# Designing a minibinder for a Phocaeicola dorei DUF4859 protein

The target is a DUF4859 domain-containing protein from Phocaeicola dorei.

Target sequence: MRFTFEVGVTDPTVSVVSVAFSSDNATVTLPVEDYKENIETVFDMSIEEFLAKAADNTDIKFCLADPSTGEWSDMGENYTANAPGYWMNTSGEAVSWGTDGYAAYIEYYSSDEACGVGYNDGLAVGTTGKMNVGWVDMNDTSKYFRFVINYTVE

Starting binder sequence: VKEQIKAVEEAMEELKQERIVLRAIERRIQREKGENAKEQYKIVHEALVDVNDRLGVLLKIRRALKKELEELEAEESQ

Structure prediction before any mutation:
Amino acid sequence: MRFTFEVGVTDPTVSVVSVAFSSDNATVTLPVEDYKENIETVFDMSIEEFLAKAADNTDIKFCLADPSTGEWSDMGENYTANAPGYWMNTSGEAVSWGTDGYAAYIEYYSSDEACGVGYNDGLAVGTTGKMNVGWVDMNDTSKYFRFVINYTVE
Amino acid sequence: VKEQIKAVEEAMEELKQERIVLRAIERRIQREKGENAKEQYKIVHEALVDVNDRLGVLLKIRRALKKELEELEAEESQ
């Protein structure tokens, strides 16, 4: 009869996240602890060590991935080392706040050990968009973890 | 040391609440267009950067205090 392979292997480098924004839910929190197994696997370190390095945003850096090429970038216009982040249009391309097309943002708050995700509350109900962001080991870029965030304005 | 940790955590919580308020103001401003809205955005954005920088400093202080507490508690257990 047929052979059997092990089924259910997940990709630890990515987490697909669905977010529903509304006036009553204008921000969403993504705690790093919720992704501990993925993070410890991809970076080969404890979550405690990861959090310490991510807080400096130097050796493990919070980066935007280009939606068309998948290459990492550091294009957050108004971020600081303590809250690196990106403002994006609905396609997940970086934009400046206040420009046409601004739709959503994500920032990493090391003090909270969590990302904060928010949106332009002037967007029409039914608007959808995406963000592709994560952490990269700057000394070995094959080590990374990213969110693929799909959002809907409700 | 425990009292110092508590004071730092309270200060961090106050800053997190300020960030929430500043984000709400920022969202309101982004609905407005024109020169005045751009200036208001800059002021609010700079305040958000300052809040996050102060939170970063407090995070480092809390980590140092927690390490000191662990060392003191290890000595008391001997």
């Amino acid at each position: 009869m047929r052979f059997t392979f092990e089924v259910g292997v997940t990709d630890p480098t990515v987490s697909v996240v669905s977010v529903a924004f509304s006036s009553d839910n204008a921000t969403v929190t993504l705690p790093v602890e919720d992704y501990k197994e993925n993070i410890e696997t991809v970076f080969d370190m404890s979550i405690e060590e990861f959090l310490a390095k991510a807080a400096d945003n130097t050796d493990i850096k919070f980066c935007l991935a280009d939606p068309s090429t998948g290459e990492w970038s550091d294009m957050g216009e108004n971020y600081t080392a303590n809250a690196p982040g990106y403002w994006m249009n609905t396609s997940g391309e970086a934009v400046s706040w206040g420009t046409d097309g601004y739709a959503a943002y994500i920032e990493y708050y090391s003090s909270d050990e969590a990302c904060g995700v928010g949106y332009n509350d002037g967007l029409a109900v039914g608007t959808t968009g995406k963000m592709n962001v994560g952490w990269v080991d700057m000394n070995d870029t094959s080590k990374y973890f990213r969110f693929v965030i799909n959002y809907t304005v409700e | 040391v425990k009292e110092q940790i508590k004071a730092v955590e309270e200060a961090m919580e106050e800053l997190k609440q300020e960030r929430i308020v500043l984000r709400a103001i920022e969202r309101r401003i982004q609905r407005e267009k024109g020169e005045n809205a751009k200036e208001q955005y800059k002021i609010v954005h700079e305040a958000l950067v300052d809040v996050n920088d102060r939170l970063g400093v407090l995070l480092k202080i809390r980590r140092a205090l927690k390490k000191e507490l662990e060392e003191l508690e290890a000595e008391e257990s001997q």

All structures and binding outcomes here are predictions from computed models of the complex, not measurements.

## R23E

Can you tell me whether the binder's R23E mutation loses or gains affinity relative to the starting design?

Result: It is predicted to lose affinity.

R23, in the binder's first helix, rests against target Y105 and forms a salt bridge with target E107. With glutamate here, the model finds no reliable binding arrangement, plausibly because attraction to E107 becomes repulsion. The starting design remains the current lead.

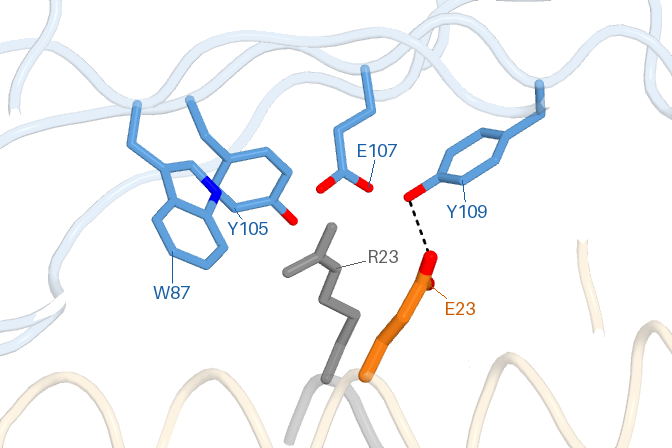
R23E near target Y105, E107 and Y109, with the old side chain gray, the new one orange and target residues blue. Only one of the repeated predictions is pictured each time, with dashes for its possible hydrogen bonds; the text counts only contacts that most of the models share.

## R19E

Does R19E improve binding, or is it a liability?

Result: It's a major liability in the prediction.

One helical turn earlier, binder R19 lies against target Y109 and pairs with target D112. The candidate has no dependable placement on the target. Reversing the charge beside an aspartate is the likely cause, and the mutation is dropped.

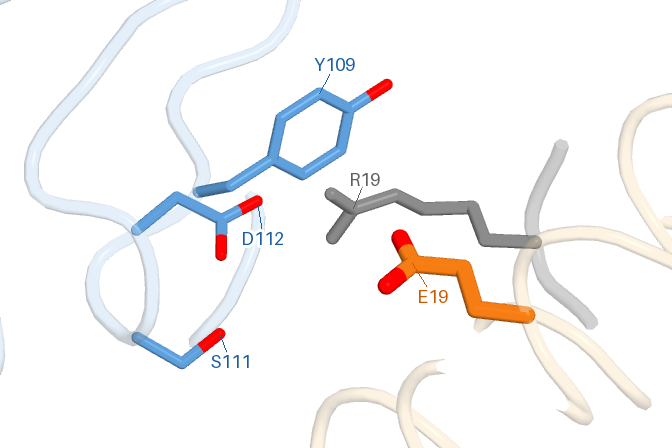
R19E beside target Y109, S111 and D112.

## L55M

Would L55M make the binder better?

Result: Probably not; it is predicted to be far worse.

L55, in the binder's second helix, sits against target S111. Methionine is also hydrophobic, yet it leaves the modelled complex uncertain. Leucine's branched shape may matter, though the contacts alone don't explain so large a loss. Leucine stays.

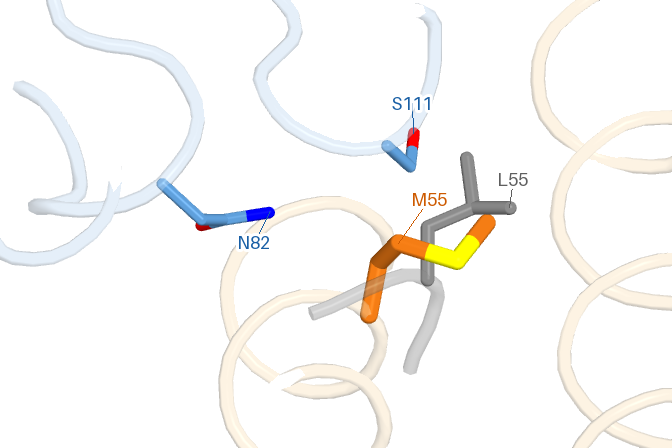
L55M with target N82 and S111.

## R23D

What does R23D do to the interaction with the target?

Result: It loosens the predicted interaction.

Aspartate gives up arginine's salt bridge and puts a negative charge near target E107. Binder R27 loses target A26 and D121, and binder N52 loses target Y109. Binder K16 and R63 gain contacts with target S111 and A52, respectively, but apparently cannot compensate. The current lead stands.

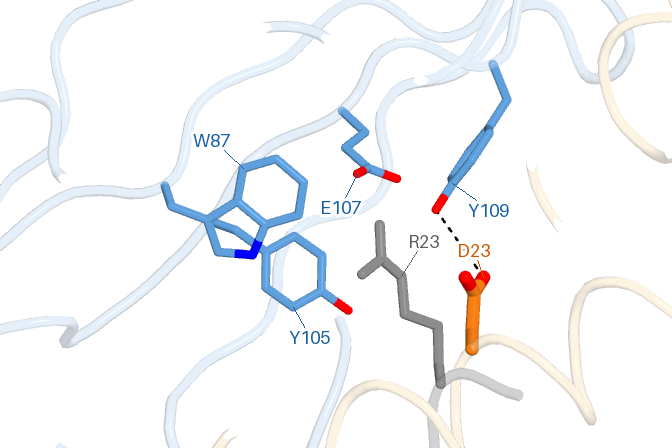
R23D among target W87, Y105, E107 and Y109.

## L55F

Does the L55F candidate lose or gain affinity relative to the current lead?

Result: It loses a great deal of predicted affinity.

Phenylalanine replaces the leucine against target S111 with a rigid ring, and no trustworthy complex emerges. Together with L55M, this suggests that shape matters here and hydrophobicity alone is insufficient. The mutation is discarded.

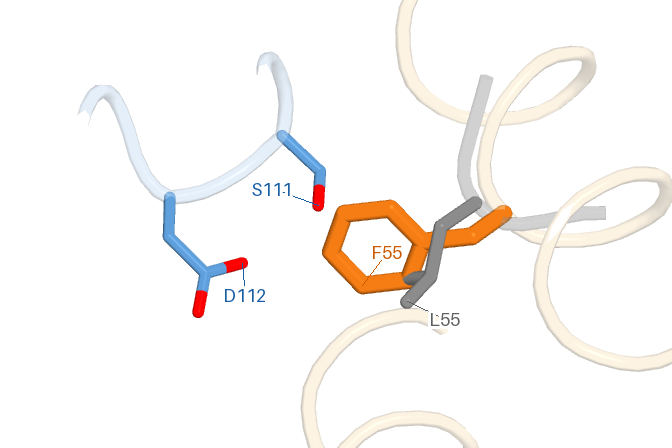
L55F laid onto the earlier design's pose, near target S111 and D112.

## R31F

Is R31F an improvement to binding, or a liability?

Result: It's predicted to be a severe liability.

R31, late in the binder's first helix, leans on D121 in a target loop and forms a salt bridge with it. Phenylalanine has no charge to offer that carboxylate, which may be why the model cannot place this candidate with confidence. Arginine is retained.

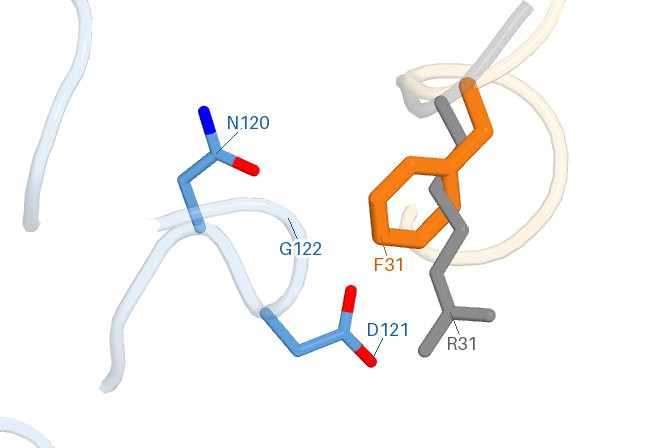
R31F by target N120, D121 and G122.

## N52D

Would the binder be better with N52D?

Result: Probably not; it looks worse in the model.

N52, in the binder's second helix, contacts target A83 and Y109. Aspartate is nearly the same size, but the candidate's position becomes uncertain. Negative charge near the target's acidic E107 is a possible explanation. Asparagine stays.

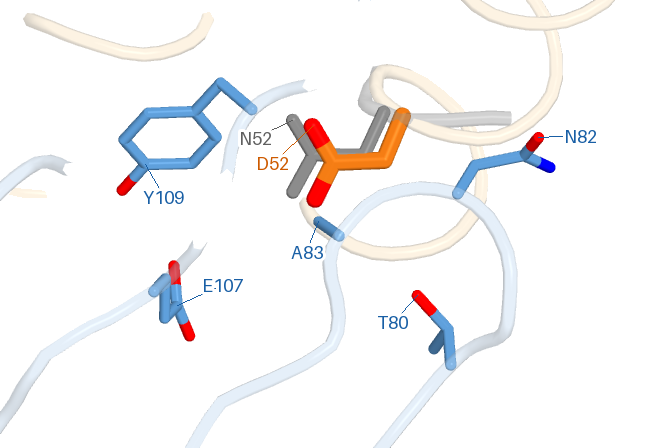
N52D with target N82, A83, E107 and Y109.

## E26Q

Say what E26Q does to the interaction with the target.

Result: Nothing notable; the predicted interaction holds.

E26, in the binder's first helix, only grazes target W97, and glutamine only grazes target W87. With so little contact, the charge seems to matter little. The current lead is unchanged.

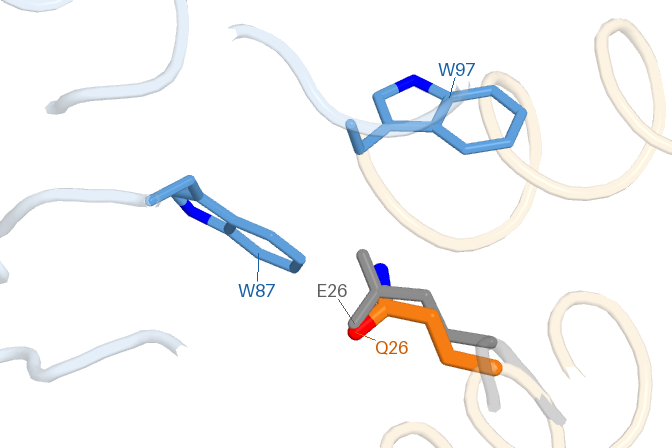
E26Q near target W87 and W97.

## Y41M

Can you tell me whether Y41M loses or gains affinity against the current lead?

Result: It is predicted to gain affinity.

Y41, in the binder's second helix, rests on W97 in a target loop, and methionine keeps that contact. A flexible, nonpolar chain may fit the tryptophan ring more comfortably, although the contacts don't reveal a clear cause. This candidate becomes the current lead.

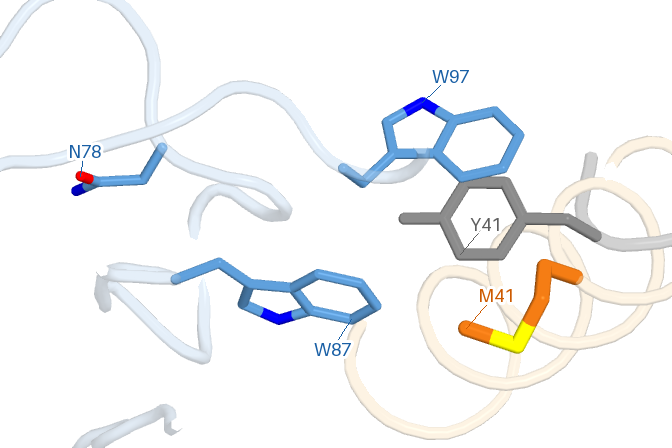
Y41M with target N78, W87 and W97.

## L59A

Does L59A improve binding, or is it a liability?

Result: It improves predicted binding.

L59, in the binder's second helix, meets target S110 and S111; alanine still touches S111. Nearby, binder K60 gains a salt bridge with target D56, binder R62 hydrogen-bonds to the backbone of target S111, and binder R63 reaches target A52. The smaller side chain probably lets this end of the helix settle closer. L59A joins Y41M in the current lead.

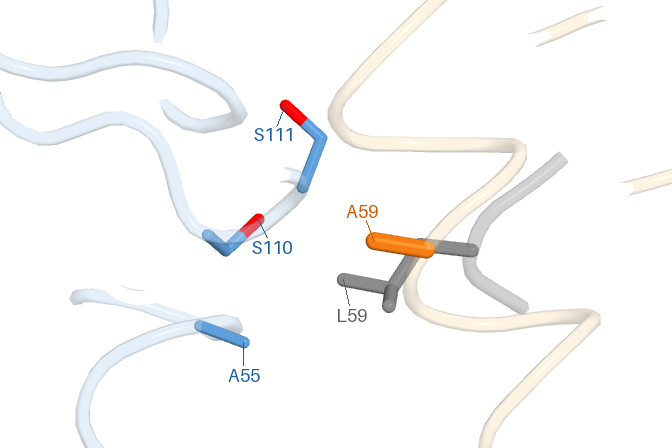
L59A beside target A55, S110 and S111.

## R27L

Would R27L make the binder better?

Result: Probably not; the prediction is much worse.

R27, in the binder's first helix, extends to target A26 and D121, whereas leucine merely brushes target Y119. Binder Q30 also trades target N120 for Y102. Arginine's reach, and perhaps its charge near D121, seem to be needed, so it stays.

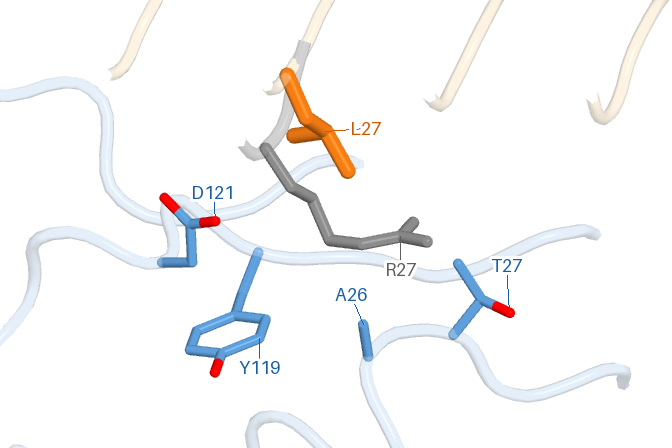
R27L among target A26, T27, Y119 and D121.

## R23N

What does R23N do to the interaction?

Result: It sharply loosens the modelled interaction.

In the current lead, binder R23 hydrogen-bonds to target Y105 and Y109 while pairing with target E107. Asparagine makes only glancing contact with Y109, and binder Q30 shifts from target N120 to Y102. Since asparagine is neutral, repulsion cannot be the whole story at this position: losing arginine's own contacts appears costly. The mutation is dropped.

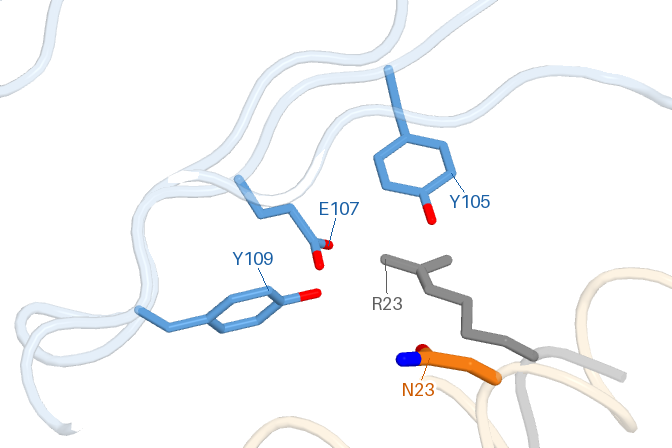
R23N with target Y105, E107 and Y109.

## M12V

Does the M12V candidate lose or gain affinity relative to the current lead?

Result: It gains predicted affinity.

M12, in the binder's first helix, lies against target S111, which valine scarcely reaches. Farther away, binder Q30 gains contact with target D121 and binder K38 pairs with target D100, while binder N52 loses target A83. Less bulk may allow a small repositioning, though that link is uncertain. The current lead now carries M12V, Y41M and L59A.

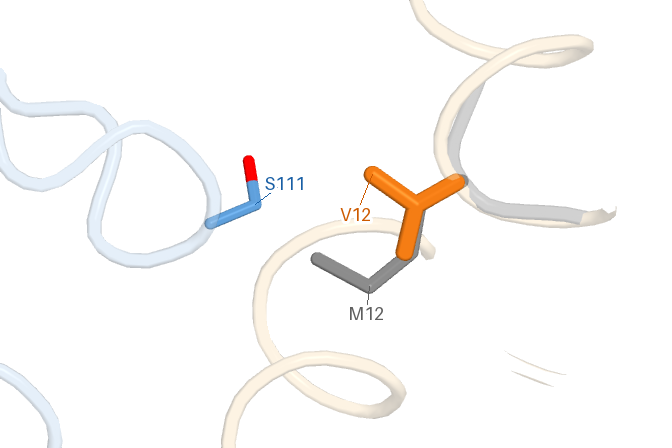
M12V near target S111.

## R23P

Does R23P help binding, or is it a liability?

Result: It's a serious liability, according to the model.

Proline holds no lasting contact with the target, giving up arginine's links to Y105 and E107. Binder R27 loses target A26, and binder Q30 loses target N120 and its hydrogen bond to the D121 backbone. Proline may also distort the helix, since it lacks a backbone NH. The current lead stands.

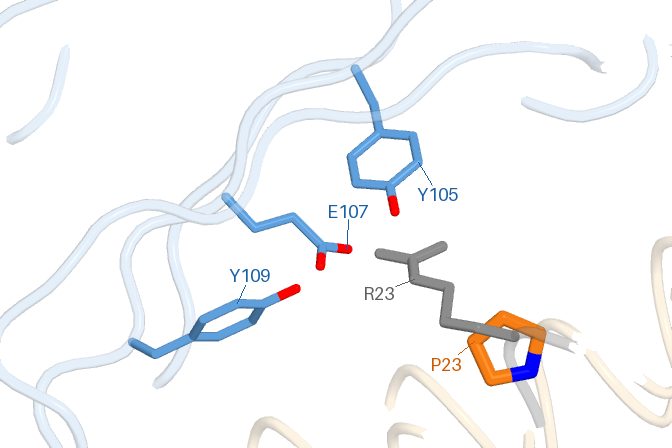
R23P by target Y105, E107 and Y109.

## V57I

Would V57I make the binder better?

Result: Probably not; predicted binding looks about the same.

At this position in the binder's second helix, valine and isoleucine both just skim target N82, so the extra carbon seems to add little. The salt bridge between binder K38 and target D100 disappears without evident cost. Valine stays.

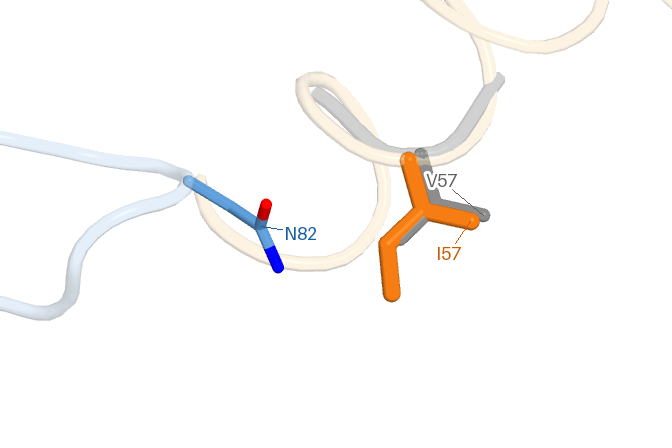
V57I beside target N82.

## R23L

Say what R23L does to the interaction with the target.

Result: It loosens the predicted interaction.

Leucine lightly touches target Y105 and Y109, but cannot supply arginine's hydrogen bond to Y105 or salt bridge to E107. Binder K16 loses its salt bridge with target D112, binder Q30 exchanges target D121 for Y102, and binder N52 regains target A83. A hydrophobic group evidently cannot substitute for the long, charged one, so arginine remains.

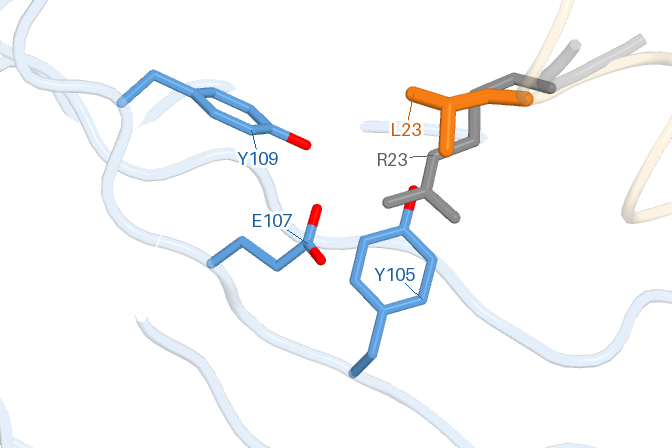
R23L with target Y105, E107 and Y109.

## A59L

Can you tell me whether A59L loses or gains affinity relative to the current lead?

Result: It is predicted to lose a lot of affinity.

Both alanine and the restored leucine contact target S110 and S111. With leucine, however, binder K60 loses its bonds to target D56 and N82, and binder R63 loses its salt bridge with target E113. Binder V49 and N52 pick up target T80 and A83, apparently too little in return. This supports the idea that bulk here holds the helix end away. Alanine is kept.

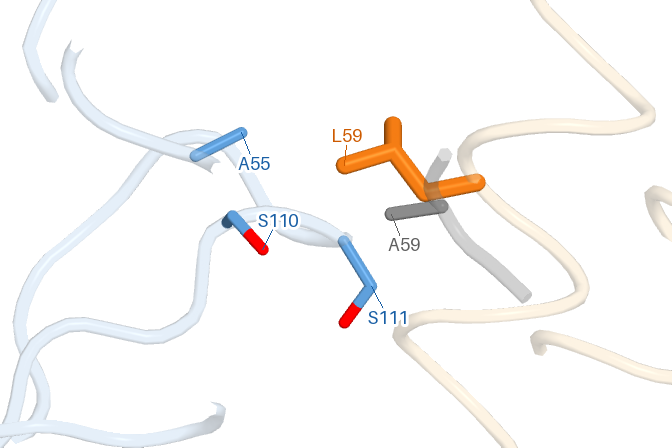
A59L near target A55, S110 and S111.

## K42E

Does K42E improve binding, or is it a liability?

Result: Neither; it's predicted to be neutral.

K42, in the binder's second helix, lies along target W97. Glutamate largely withdraws, but binder E46 takes up contact with that ring, perhaps compensating. Binder K38 again loses its salt bridge with target D100. The mutation is not carried forward.

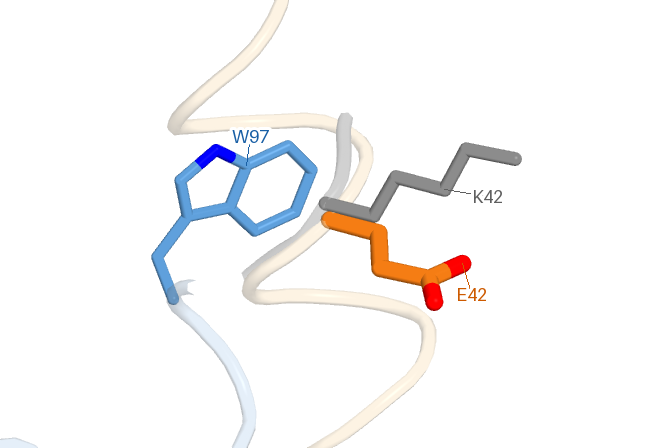
K42E beside target W97.

## The final design

The best design combines M12V, Y41M and L59A. It is predicted to bind far better than the starting design, with a confidently modelled interface.

Final binder sequence: VKEQIKAVEEAVEELKQERIVLRAIERRIQREKGENAKEQMKIVHEALVDVNDRLGVLAKIRRALKKELEELEAEESQ

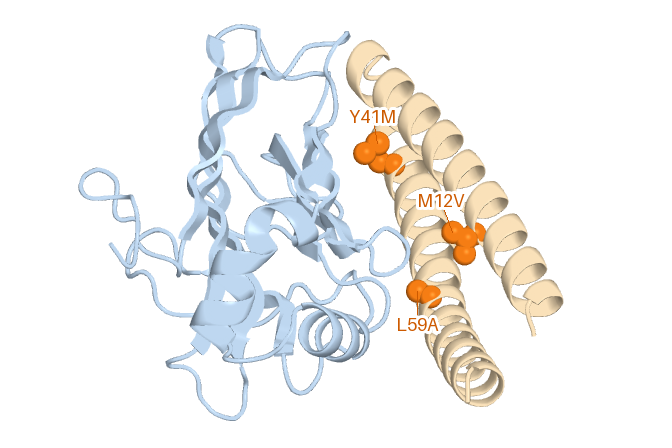
The final complex, with the target pale blue, the binder pale orange and the side chains that differ from the start as orange spheres.

## What this target wants from a binder

The predictions favor long, positively charged side chains along the binder's first helix: R19 for target Y109 and D112, R23 for Y105 and E107, and R27 and R31 for D121. Binder K16 and Q30 add contacts to target D112 and D121, though neither is tested directly.

On the second helix, the predictions favor methionine at 41 against target W87 and W97, neutral asparagine at 52 against Y109, and leucine at 55 against S111. Binder H45, V49 and D53, also untested, meet the target loop from Y79 to N82. Smaller residues fare better near target S111: valine at binder position 12 and alanine at 59, the latter apparently letting binder K60, R62 and R63 engage. Binder positions 26, 42 and 57 tolerate the mutations tried.

The models argue against acidic residues at binder positions 19, 23 and 52, replacing the first helix's interface arginines with uncharged residues, methionine or phenylalanine at 55, and leucine's bulk at 59.